# Redesigning a nanobody against a pyridoxamine 5'-phosphate oxidase family protein

Our target is a pyridoxamine 5'-phosphate oxidase family protein: MQGYHMRRSDKEITEPEELVKPLLEADYITLALCSDNRPYIATLSHGYDAANNCLYFHSASEGKKMEYLRSNPEVWGQALIDGGYQHGSCDHLYHTTQFNGIVTFIEDHAEKRHALKLMINKLDDNPEEIIKSQLQLSSVAKITIGKITLQEISGKKADKVIISL

Our starting binder is this nanobody, numbered straight along the chain: QVQLQESGGGLVQPGGSLRLSCSASGSIFSDYYMGWYRQALGKQRELVANIGSGGDAYYIDSVKGRFTISRDNAKNMVYLQMNSLKPEDTAVYFCNAAEDPLSSLFGDITYWGQGTQVTVSS

Folding the sequences together gives this model.
């Protein structure tokens, strides 16, 4: 059973700064995983590294997400800034960036510390105290950090328009 | 699954001491970071101290030198010895178990006890 879907090309983001804005500002990313033709969704705390064209995320060392990623490191994902429903105008404002990429897990302590600093700086008003206190060498060794090497990125934005999703 | 149970809270005068205990049941936590958090009335819960499986301990500055965290992996126990208590130490103290010391910050699953009240007043 196949249906026709209208694509809203007027919502596509072409400006590089607007394309990466959800990666920088969204509170979480959502990943789509797949193993043996079975999908799974994970919501993750992340950090975006524009210089290395990657996303970092924290994970437990075990669990269903990890089983999926060990089997298939290919992911799709999304970062969403939800502008909310505009009462009175029947509009839903949003700014989203979708991506795909390959997940690897970081072994190098210096890169892992770099990723952790990016993620902590994004989340906390006083990141210096957390970085000072929790990024000791032994702590960094225990922390599991995944890296999504980004391949394709696309984005959509709805400003003062009726949402059609 | 993991269950944590705190004990040892109470009322104490400034300068006094208390020892908090946390027992873990269900699973063995020899690889987990164990921690004590506290939440004063009207404030957010904050880390006080944590300790890795190898005994590496961390303390926030306001308790360093006064509080000592320790663990007994054979008994699945973690302790917080609190000396030289001050009124600002008044809070509910929670035991926490996590795979790493940042699990809670990043929204991963951690385990919490029910909390035990510590009140420091003259």
């Amino acid at each position: 059973m196949q249906g026709y879907h209208m694509r809203r090309s007027d919502k596509e983001i072409t400006e590089p700064e607007e394309l990466v804005k959800p990666l920088l500002e969204a509170d979480y990313i959502t990943l789509a995983l797949c193993s043996d033709n079975r999908p799974y969704i994970a919501t993750l705390s992340h950090g975006y590294d524009a210089a290395n064209n990657c996303l970092y995320f924290h994970s437990a060392s075990e669990g269903k997400k990890m089983e999926y990623l060990r089997s298939n490191p290919e992911v799709w994902g999304q970062a969403l800034i939800d502008g909310g429903y505009q009462h009175g105008s029947c509009d839903h404002l949003y700014h989203t960036t979708q991506f795909n990429g390959i997940v690897t897990f970081i072994e190098d302590h210096a890169e892992k510390r770099h990723a952790l600093k990016l993620m902590i700086n994004k989340l906390d008003d006083n990141p210096e105290e957390i970085i000072k206190s929790q990024l000791q060498l032994s702590s960094v060794a225990k922390i599991t950090i995944g890296k999504i090497t980004l391949q394709e990125i696309s984005g959509k934005k709805a400003d003062k328009v009726i949402i059609s999703l | 699954q993991v269950q944590l149970q705190e004990s040892g809270g109470g009322l104490v005068q400034p300068g006094g001491s208390l020892r908090l205990s946390c027992s873990a049941s269900g699973s063995i936590f020899s690889d987990y970071y164990m921690g004590w958090y506290r939440q004063a009335l009207g404030k957010q819960r904050e880390l006080v101290a944590n300790i890795g499986s190898g005994g590496d301990a961390y303390y926030i500055d306001s308790v360093k030198g006064r509080f000592t965290i320790s663990r007994d992996n054979a008994k699945n126990m973690v302790y917080l010895q609190m000396n030289s208590l001050k009124p600002e130490d008044t809070a509910v103290y929670f035991c926490n178990a996590a795979e790493d010391p940042l699990s809670s910050l990043f929204g991963d699953i951690t385990y919490w006890g029910q909390g035990t009240q510590v009140t420091v007043s003259s």

Nothing here has been tested at the bench; every structure and every effect on binding is a model's prediction.

1. We begin in the binder's CDR3 loop with F106M, which is expected to weaken binding. Phe106 rests against the target's Ser45 and His58 and a hydrophobic patch formed by Leu116, Met119 and Leu123. With methionine, the binder cannot be placed reliably, so we have no new contacts to read. Perhaps the loop, as it stands, depends on that rigid ring as an anchor. The starting design remains our incumbent, the best so far, on which each variant is built.

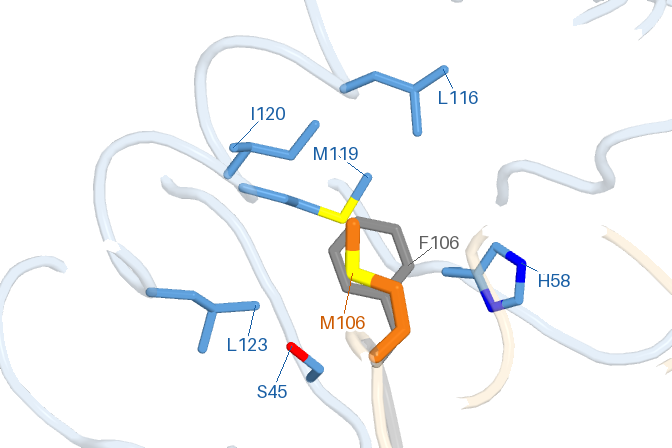
F106M beside target Ser45, His58, Leu116, Met119 and Leu123, with the old side chain gray, the new one orange and the target's residues blue. The close-ups each come from a single predicted structure, whose polar contacts are dashed; the text goes by what most predictions agree on, which may be fewer bonds.

2. Following D100M, also in CDR3, the modelled complex shows severely impaired binding. The binder's Asp100 hydrogen-bonds to target His58 and lies against target Ile143, whereas the methionine variant finds no dependable binding position. A carboxylate is a natural partner for histidine, and a thioether is a poor substitute, so losing that bond is a plausible cause. We keep Asp100.

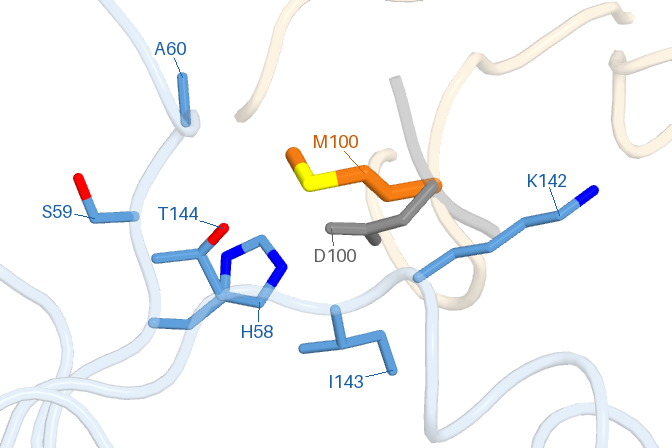
D100M with target His58, Ser59, Ala60 and Lys142 through Thr144.

3. Now the Y58T variant, in CDR2. Predicted verdict: an improved binder. The binder's Tyr58 leans on target Ser133; threonine keeps that contact and adds a hydrogen bond to target Gln134. The binder's framework joins in, too. Its Leu47 meets target Gln134, while its Asp61 makes a backbone hydrogen bond to target Glu129 and a salt bridge to target Lys132. The shorter side chain may let this face of the nanobody settle closer to the target helix. Y58T enters the incumbent.

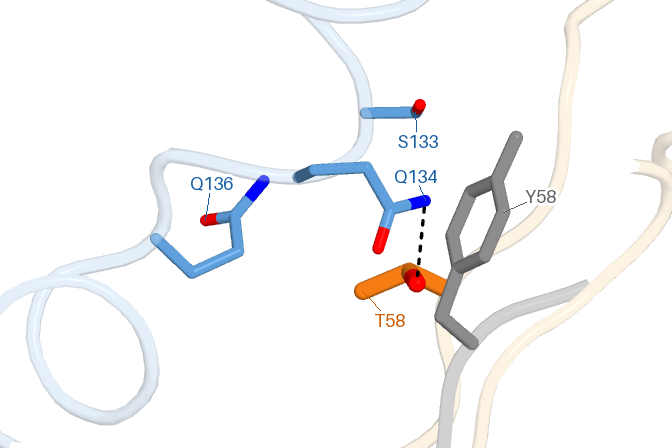
Y58T with target Ser133, Gln134 and Gln136.

4. P101Q, back in CDR3, is expected to weaken binding greatly. The binder's Pro101 sits against target Ile143, and with glutamine the model offers no trustworthy complex. Proline restricts the backbone as well as supplying a small nonpolar surface, so a flexible, polar replacement could cost both loop shape and contact. Proline stays.

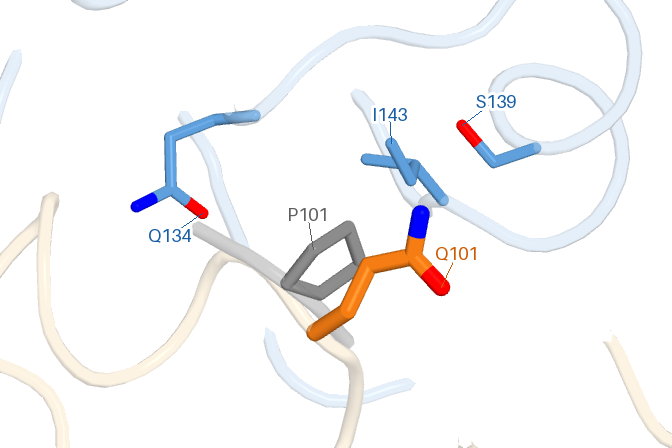
P101Q with target Gln134, Ser139 and Ile143.

5. Following S104A, the complex shows improved predicted binding. Neither serine nor alanine makes lasting contact with the target from this CDR3 position. Elsewhere, binder Thr58 actually loses touch with target Ser133, and binder Leu102 with target Ile120, so the contacts do not explain the gain. Alanine might favor a useful loop conformation, but that is conjecture. The incumbent now carries Y58T and S104A.

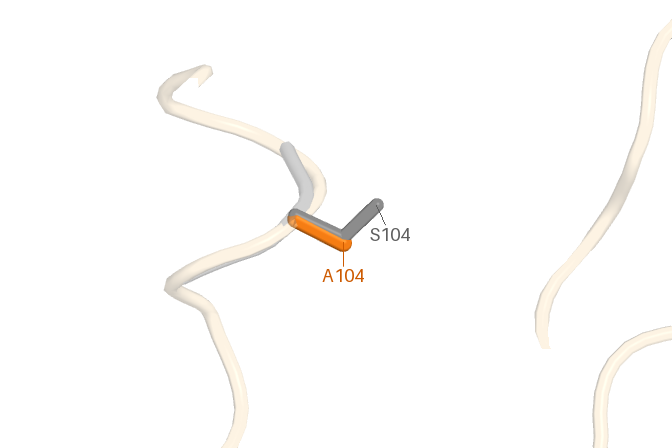
S104A, with no target residue near enough to draw.

6. Next door is the S103N variant, and the computed verdict is a much poorer binder. The binder's Ser103 only grazes target His58, and asparagine does the same. The contacts give us no explanation, though the loop may need serine's particular size and hydroxyl to hold its shape. We keep Ser103.

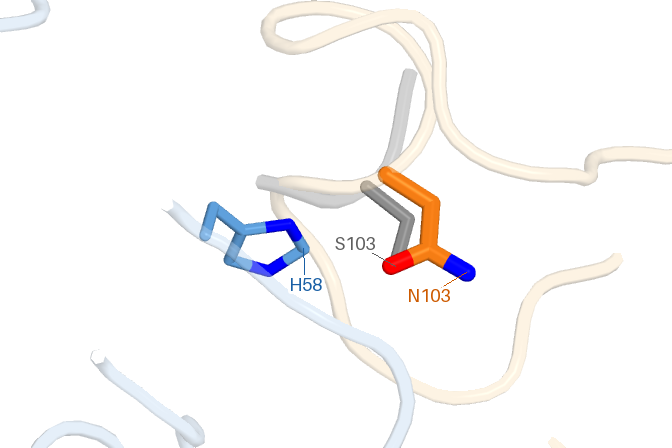
S103N beside target His58.

7. I109L is expected to leave binding about as it is. This CDR3 position has no persistent contact with the target before or after the mutation. Exchanging one hydrophobic isomer for another, away from the main contacts, probably changes little. With nothing gained, the incumbent keeps Ile109.

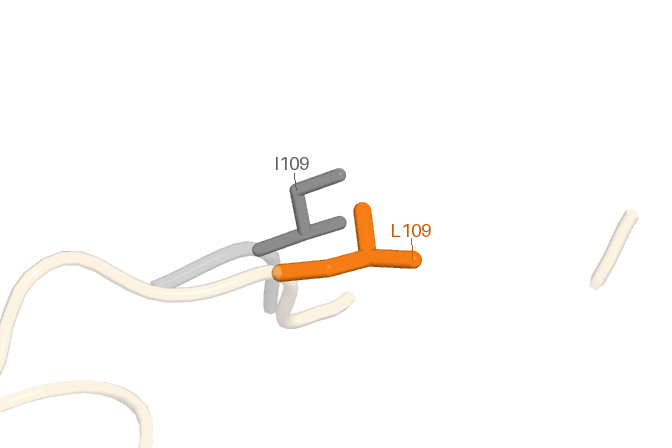
I109L, with no target residue within drawing range.

8. Following D100E, predicted binding falls sharply. Like aspartate, the binder's Glu100 hydrogen-bonds to target His58 and touches target Ile143. It even adds hydrogen bonds to target Thr144, while binder Pro101 picks up target Ser139 and Lys142. But look at the neighbor: binder Glu99 loses its contact with target Ala60 and its hydrogen bonds to the side chain and backbone of target Ser61. The extra methylene seems to shift the loop. Taken with D100M, this suggests that length matters here as well as charge, and Asp100 stays.

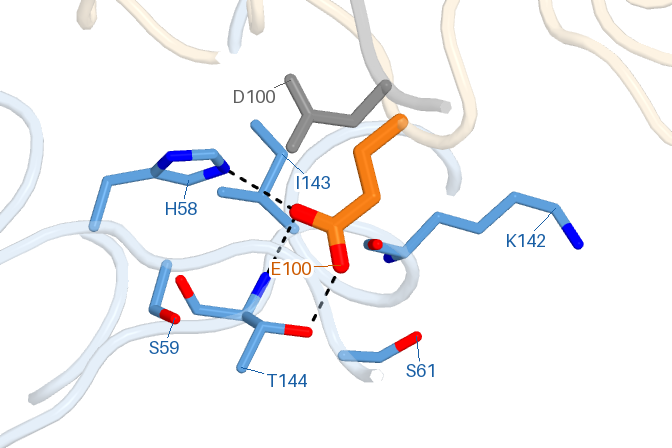
D100E with target His58, Ser61, Lys142, Ile143 and Thr144.

9. We move to CDR1 for the Y33V variant. Predicted verdict: an impaired binder. In the incumbent, Tyr33 lies against target Lys142. Valine gives that up and merely brushes target Leu137 and Ser138. It is probably too short to replace the ring, and a new contact between binder Asp108 and target Ser59 does not make up the difference. We retain tyrosine.

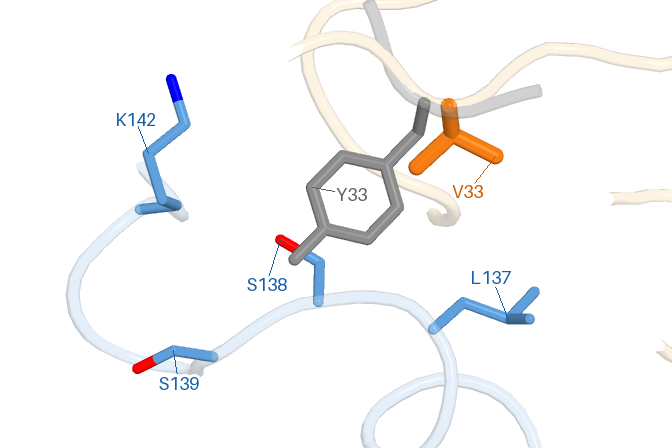
Y33V with target Leu137, Ser138, Ser139 and Lys142.

10. N50H, in CDR2, is expected to weaken binding substantially. The binder's Asn50 hydrogen-bonds to target Gln134, which histidine scarcely contacts. Binder Thr58 also loses its bond to that glutamine, and binder Asp61 loses both its backbone bond to target Glu129 and its packing against target Lys132. The bulkier ring appears to disturb a whole polar network that the small amide fits into. Asn50 stays.

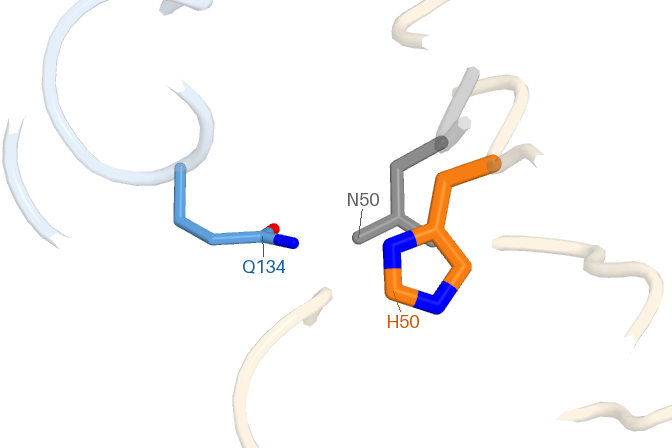
N50H beside target Gln134.

11. Following S103G, the modelled complex shows far weaker binding. Glycine, like serine, makes only glancing contact with target His58, but binder Asp108 no longer rests against that histidine. Glycine may loosen the loop. Since both a larger and a smaller residue fare badly, we can suspect a structural role for serine that its target contacts do not reveal. The incumbent is unchanged.

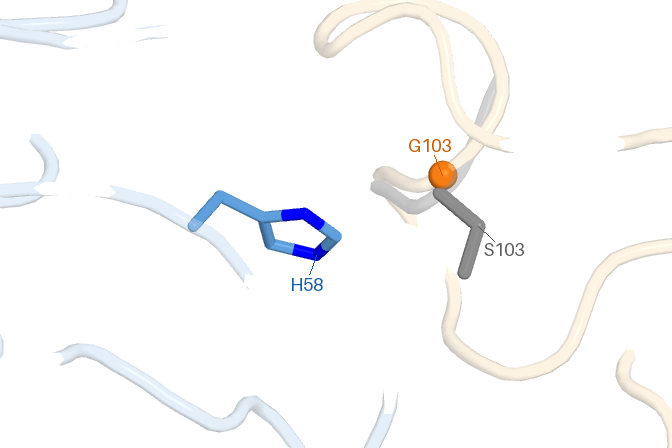
S103G beside target His58.

12. This variant combines L102F, F106M, I109L and T110H, all in CDR3, and the predicted verdict is a better binder. Binder Leu102 touches target Gln134 and Ile143; phenylalanine keeps these and extends to the target's hydrophobic Leu116, Ile120 and Leu135. Binder Met106 holds target His58 and Met119, but gives up Ser45, Leu116 and Leu123. Binder Leu109 skims target Ala60, and position 110 still has no lasting partner. Elsewhere, the binder's Thr58, Asp100 and Asp108 gain packing against target Leu137, His58 and Ser59, respectively, while its Tyr33, Asp61 and Pro101 lose theirs against target Lys142, Lys132 and Ile143. Remember that F106M alone is unfavorable in the starting design. The new ring at 102 may compensate for the one removed at 106, although this variant cannot apportion the credit. All four mutations enter the incumbent.

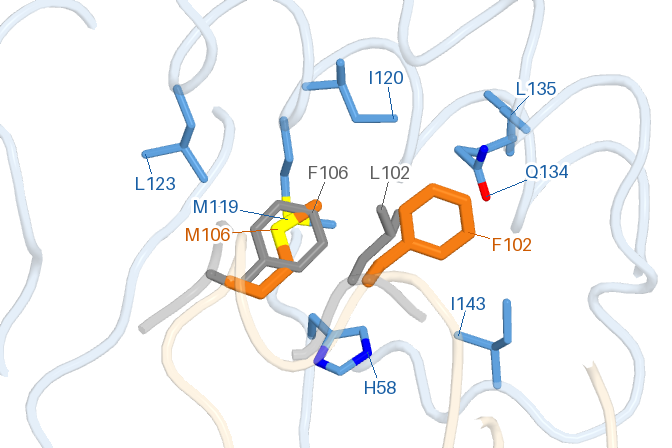
L102F and F106M with target His58, Met119, Ile120, Leu123, Gln134, Leu135 and Ile143.

13. Together, D31F, Y33I, Y59L and D108G are expected to weaken binding severely. In the incumbent, Asp31 and Tyr33 have no sustained target contact, and Tyr59 just grazes target Ser133 and Gln134. Binder Asp108, however, hydrogen-bonds to target His58 and the backbone of target Ser59, and nestles against both residues. The variant yields no reliable complex. Removing that aspartate is the obvious suspect, but any of the mutations could contribute, and we carry none forward.

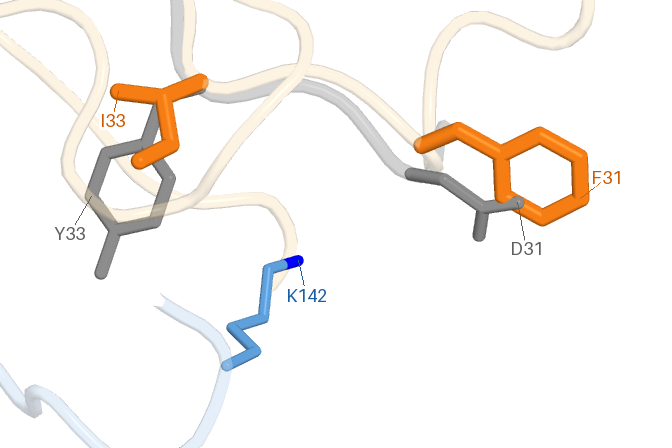
D31F and Y33I near target Lys142, with the variant superimposed on the earlier design's pose.

14. Following D108T alone, computed binding is greatly impaired. Where the binder's aspartate bonds to the target strand at His58 and Ser59, threonine makes no lasting contact at all. It is uncharged and has less reach, so it presumably cannot stand in for the carboxylate. That strengthens our suspicion about D108G, and we keep Asp108.

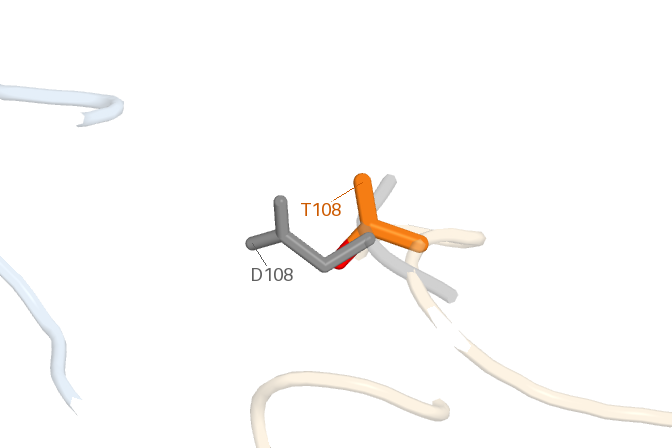
D108T, with the old binder superimposed on the new pose and no target residue near enough to draw.

15. Consider the F102L variant, which restores the original leucine. Predicted verdict: a much weaker binder. Leucine retains target Gln134 and Ile143 but loses Leu116, Ile120 and Leu135, and binder Thr58 parts from target Leu137. Here we have isolated one member of the earlier combination. In this background Phe102 matters a great deal, probably because its broad ring fills hydrophobic space that leucine leaves open. Phenylalanine stays.

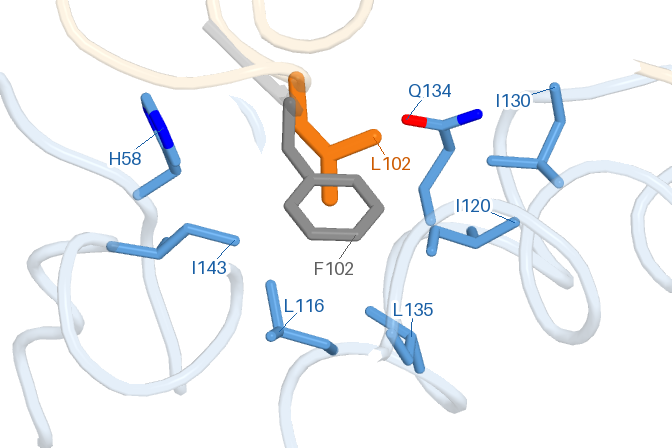
F102L with target Leu116, Ile120, Gln134, Leu135 and Ile143.

16. The combination of Y33R, T58V, Y59D and D108R is expected to weaken binding drastically. The variant's placement is too uncertain for us to read contacts, so we reason from the incumbent. Valine lacks the hydroxyl that binder Thr58 can offer target Gln134. Arginine at 108 puts a long, positive side chain where a short, negative one engages target His58 and Ser59. Either could be costly, and we cannot exclude effects from the new charges at 33 and 59. The incumbent stands.

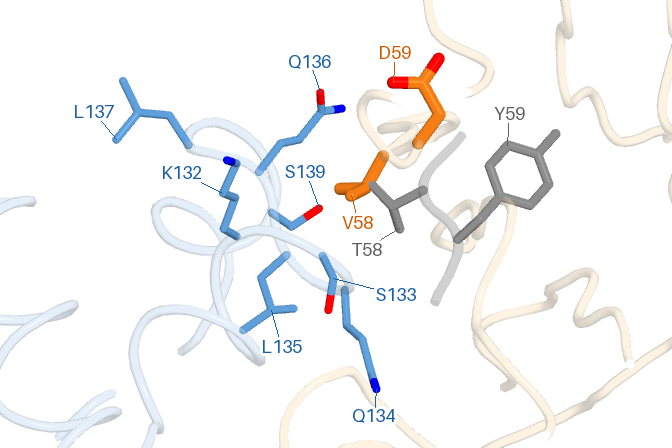
T58V and Y59D with target Lys132 through Leu137, and Ser139.

17. Following P101R, F102A, L105I and L109I, predicted binding is far poorer, again without a credible arrangement of the complex. In the incumbent, Pro101 lightly touches target Gln134 and Ser138, and Leu109 skims target Ala60. The closer packing comes from binder Phe102 and from binder Leu105, which meets target Ile120 and Leu123. Since even leucine falls short at 102, alanine is a likely liability, though the loss of proline or the altered branching at 105 may add to it. We adopt none of these.

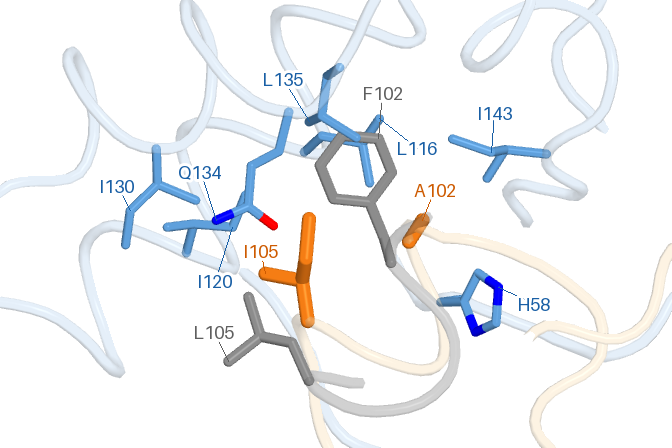
F102A and L105I with target Leu116, Ile120, Gln134, Leu135 and Ile143.

18. For the Y59E variant, in CDR2, the modelled verdict is a weaker binder. The binder's Tyr59 brushes target Ser133 and Gln134, while glutamate brushes only Ser133. Binder Asn50 and Asp61 actually gain packing against target Gln134 and Lys132, respectively, so the contacts do not readily explain the decline. Tyr59 stays.

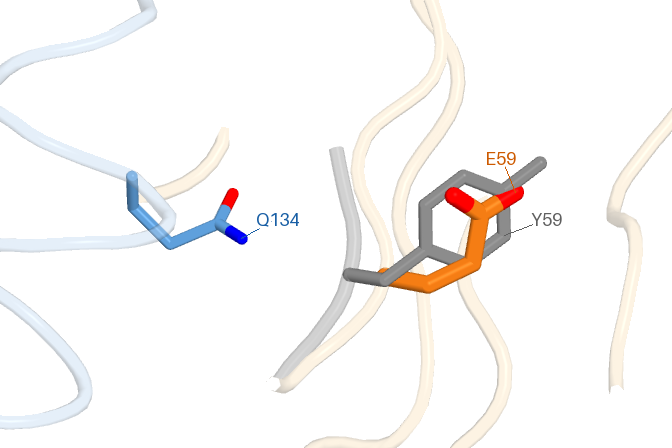
Y59E beside target Gln134.

Our best design is therefore variant 12, carrying Y58T, L102F, S104A, F106M, I109L and T110H. It is predicted to bind far better than the starting nanobody, with moderate confidence in the modelled interface.

Here is its sequence: QVQLQESGGGLVQPGGSLRLSCSASGSIFSDYYMGWYRQALGKQRELVANIGSGGDATYIDSVKGRFTISRDNAKNMVYLQMNSLKPEDTAVYFCNAAEDPFSALMGDLHYWGQGTQVTVSS

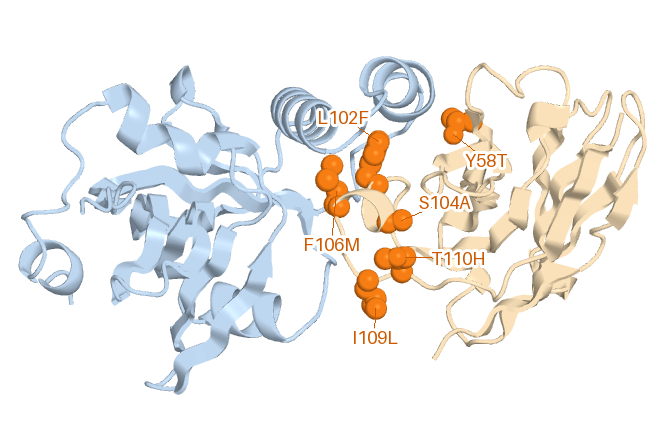
The whole final complex, with the target pale blue, the binder pale orange and the side chains that differ from the start as orange spheres.

So what does this target want? First, the predictions favor a hydrophobic CDR3 surface against the target's Leu116, Met119, Ile120, Leu123 and Leu135. That means an aromatic ring at binder position 102, accompanied by Leu105 and a large nonpolar residue at 106. Methionine serves at 106 in the combination that includes Phe102, but is unfavorable alone.

Second, they favor precisely sized polar groups. The binder's Asp100 and Asp108 supply short carboxylates for target His58, while its Glu99 bonds to target Ser61. On the CDR2 side, the small, polar Asn50 and Thr58 engage target Gln134. The framework supports them, with Leu47 against target Gln134, Ile60 against target Glu129, and Asp61 paired with target Lys132.

Finally, the predictions favor some residues with little direct contact: Pro101, Ser103, Ala104 and the tyrosines at 33 and 59 of the binder. They argue against lengthening or neutralizing Asp100, replacing Asp108, putting a bulky histidine at 50 or shrinking the ring at 102. And as D100E shows, a mutation that adds contacts can still lower predicted binding, so always check what its neighbors lose.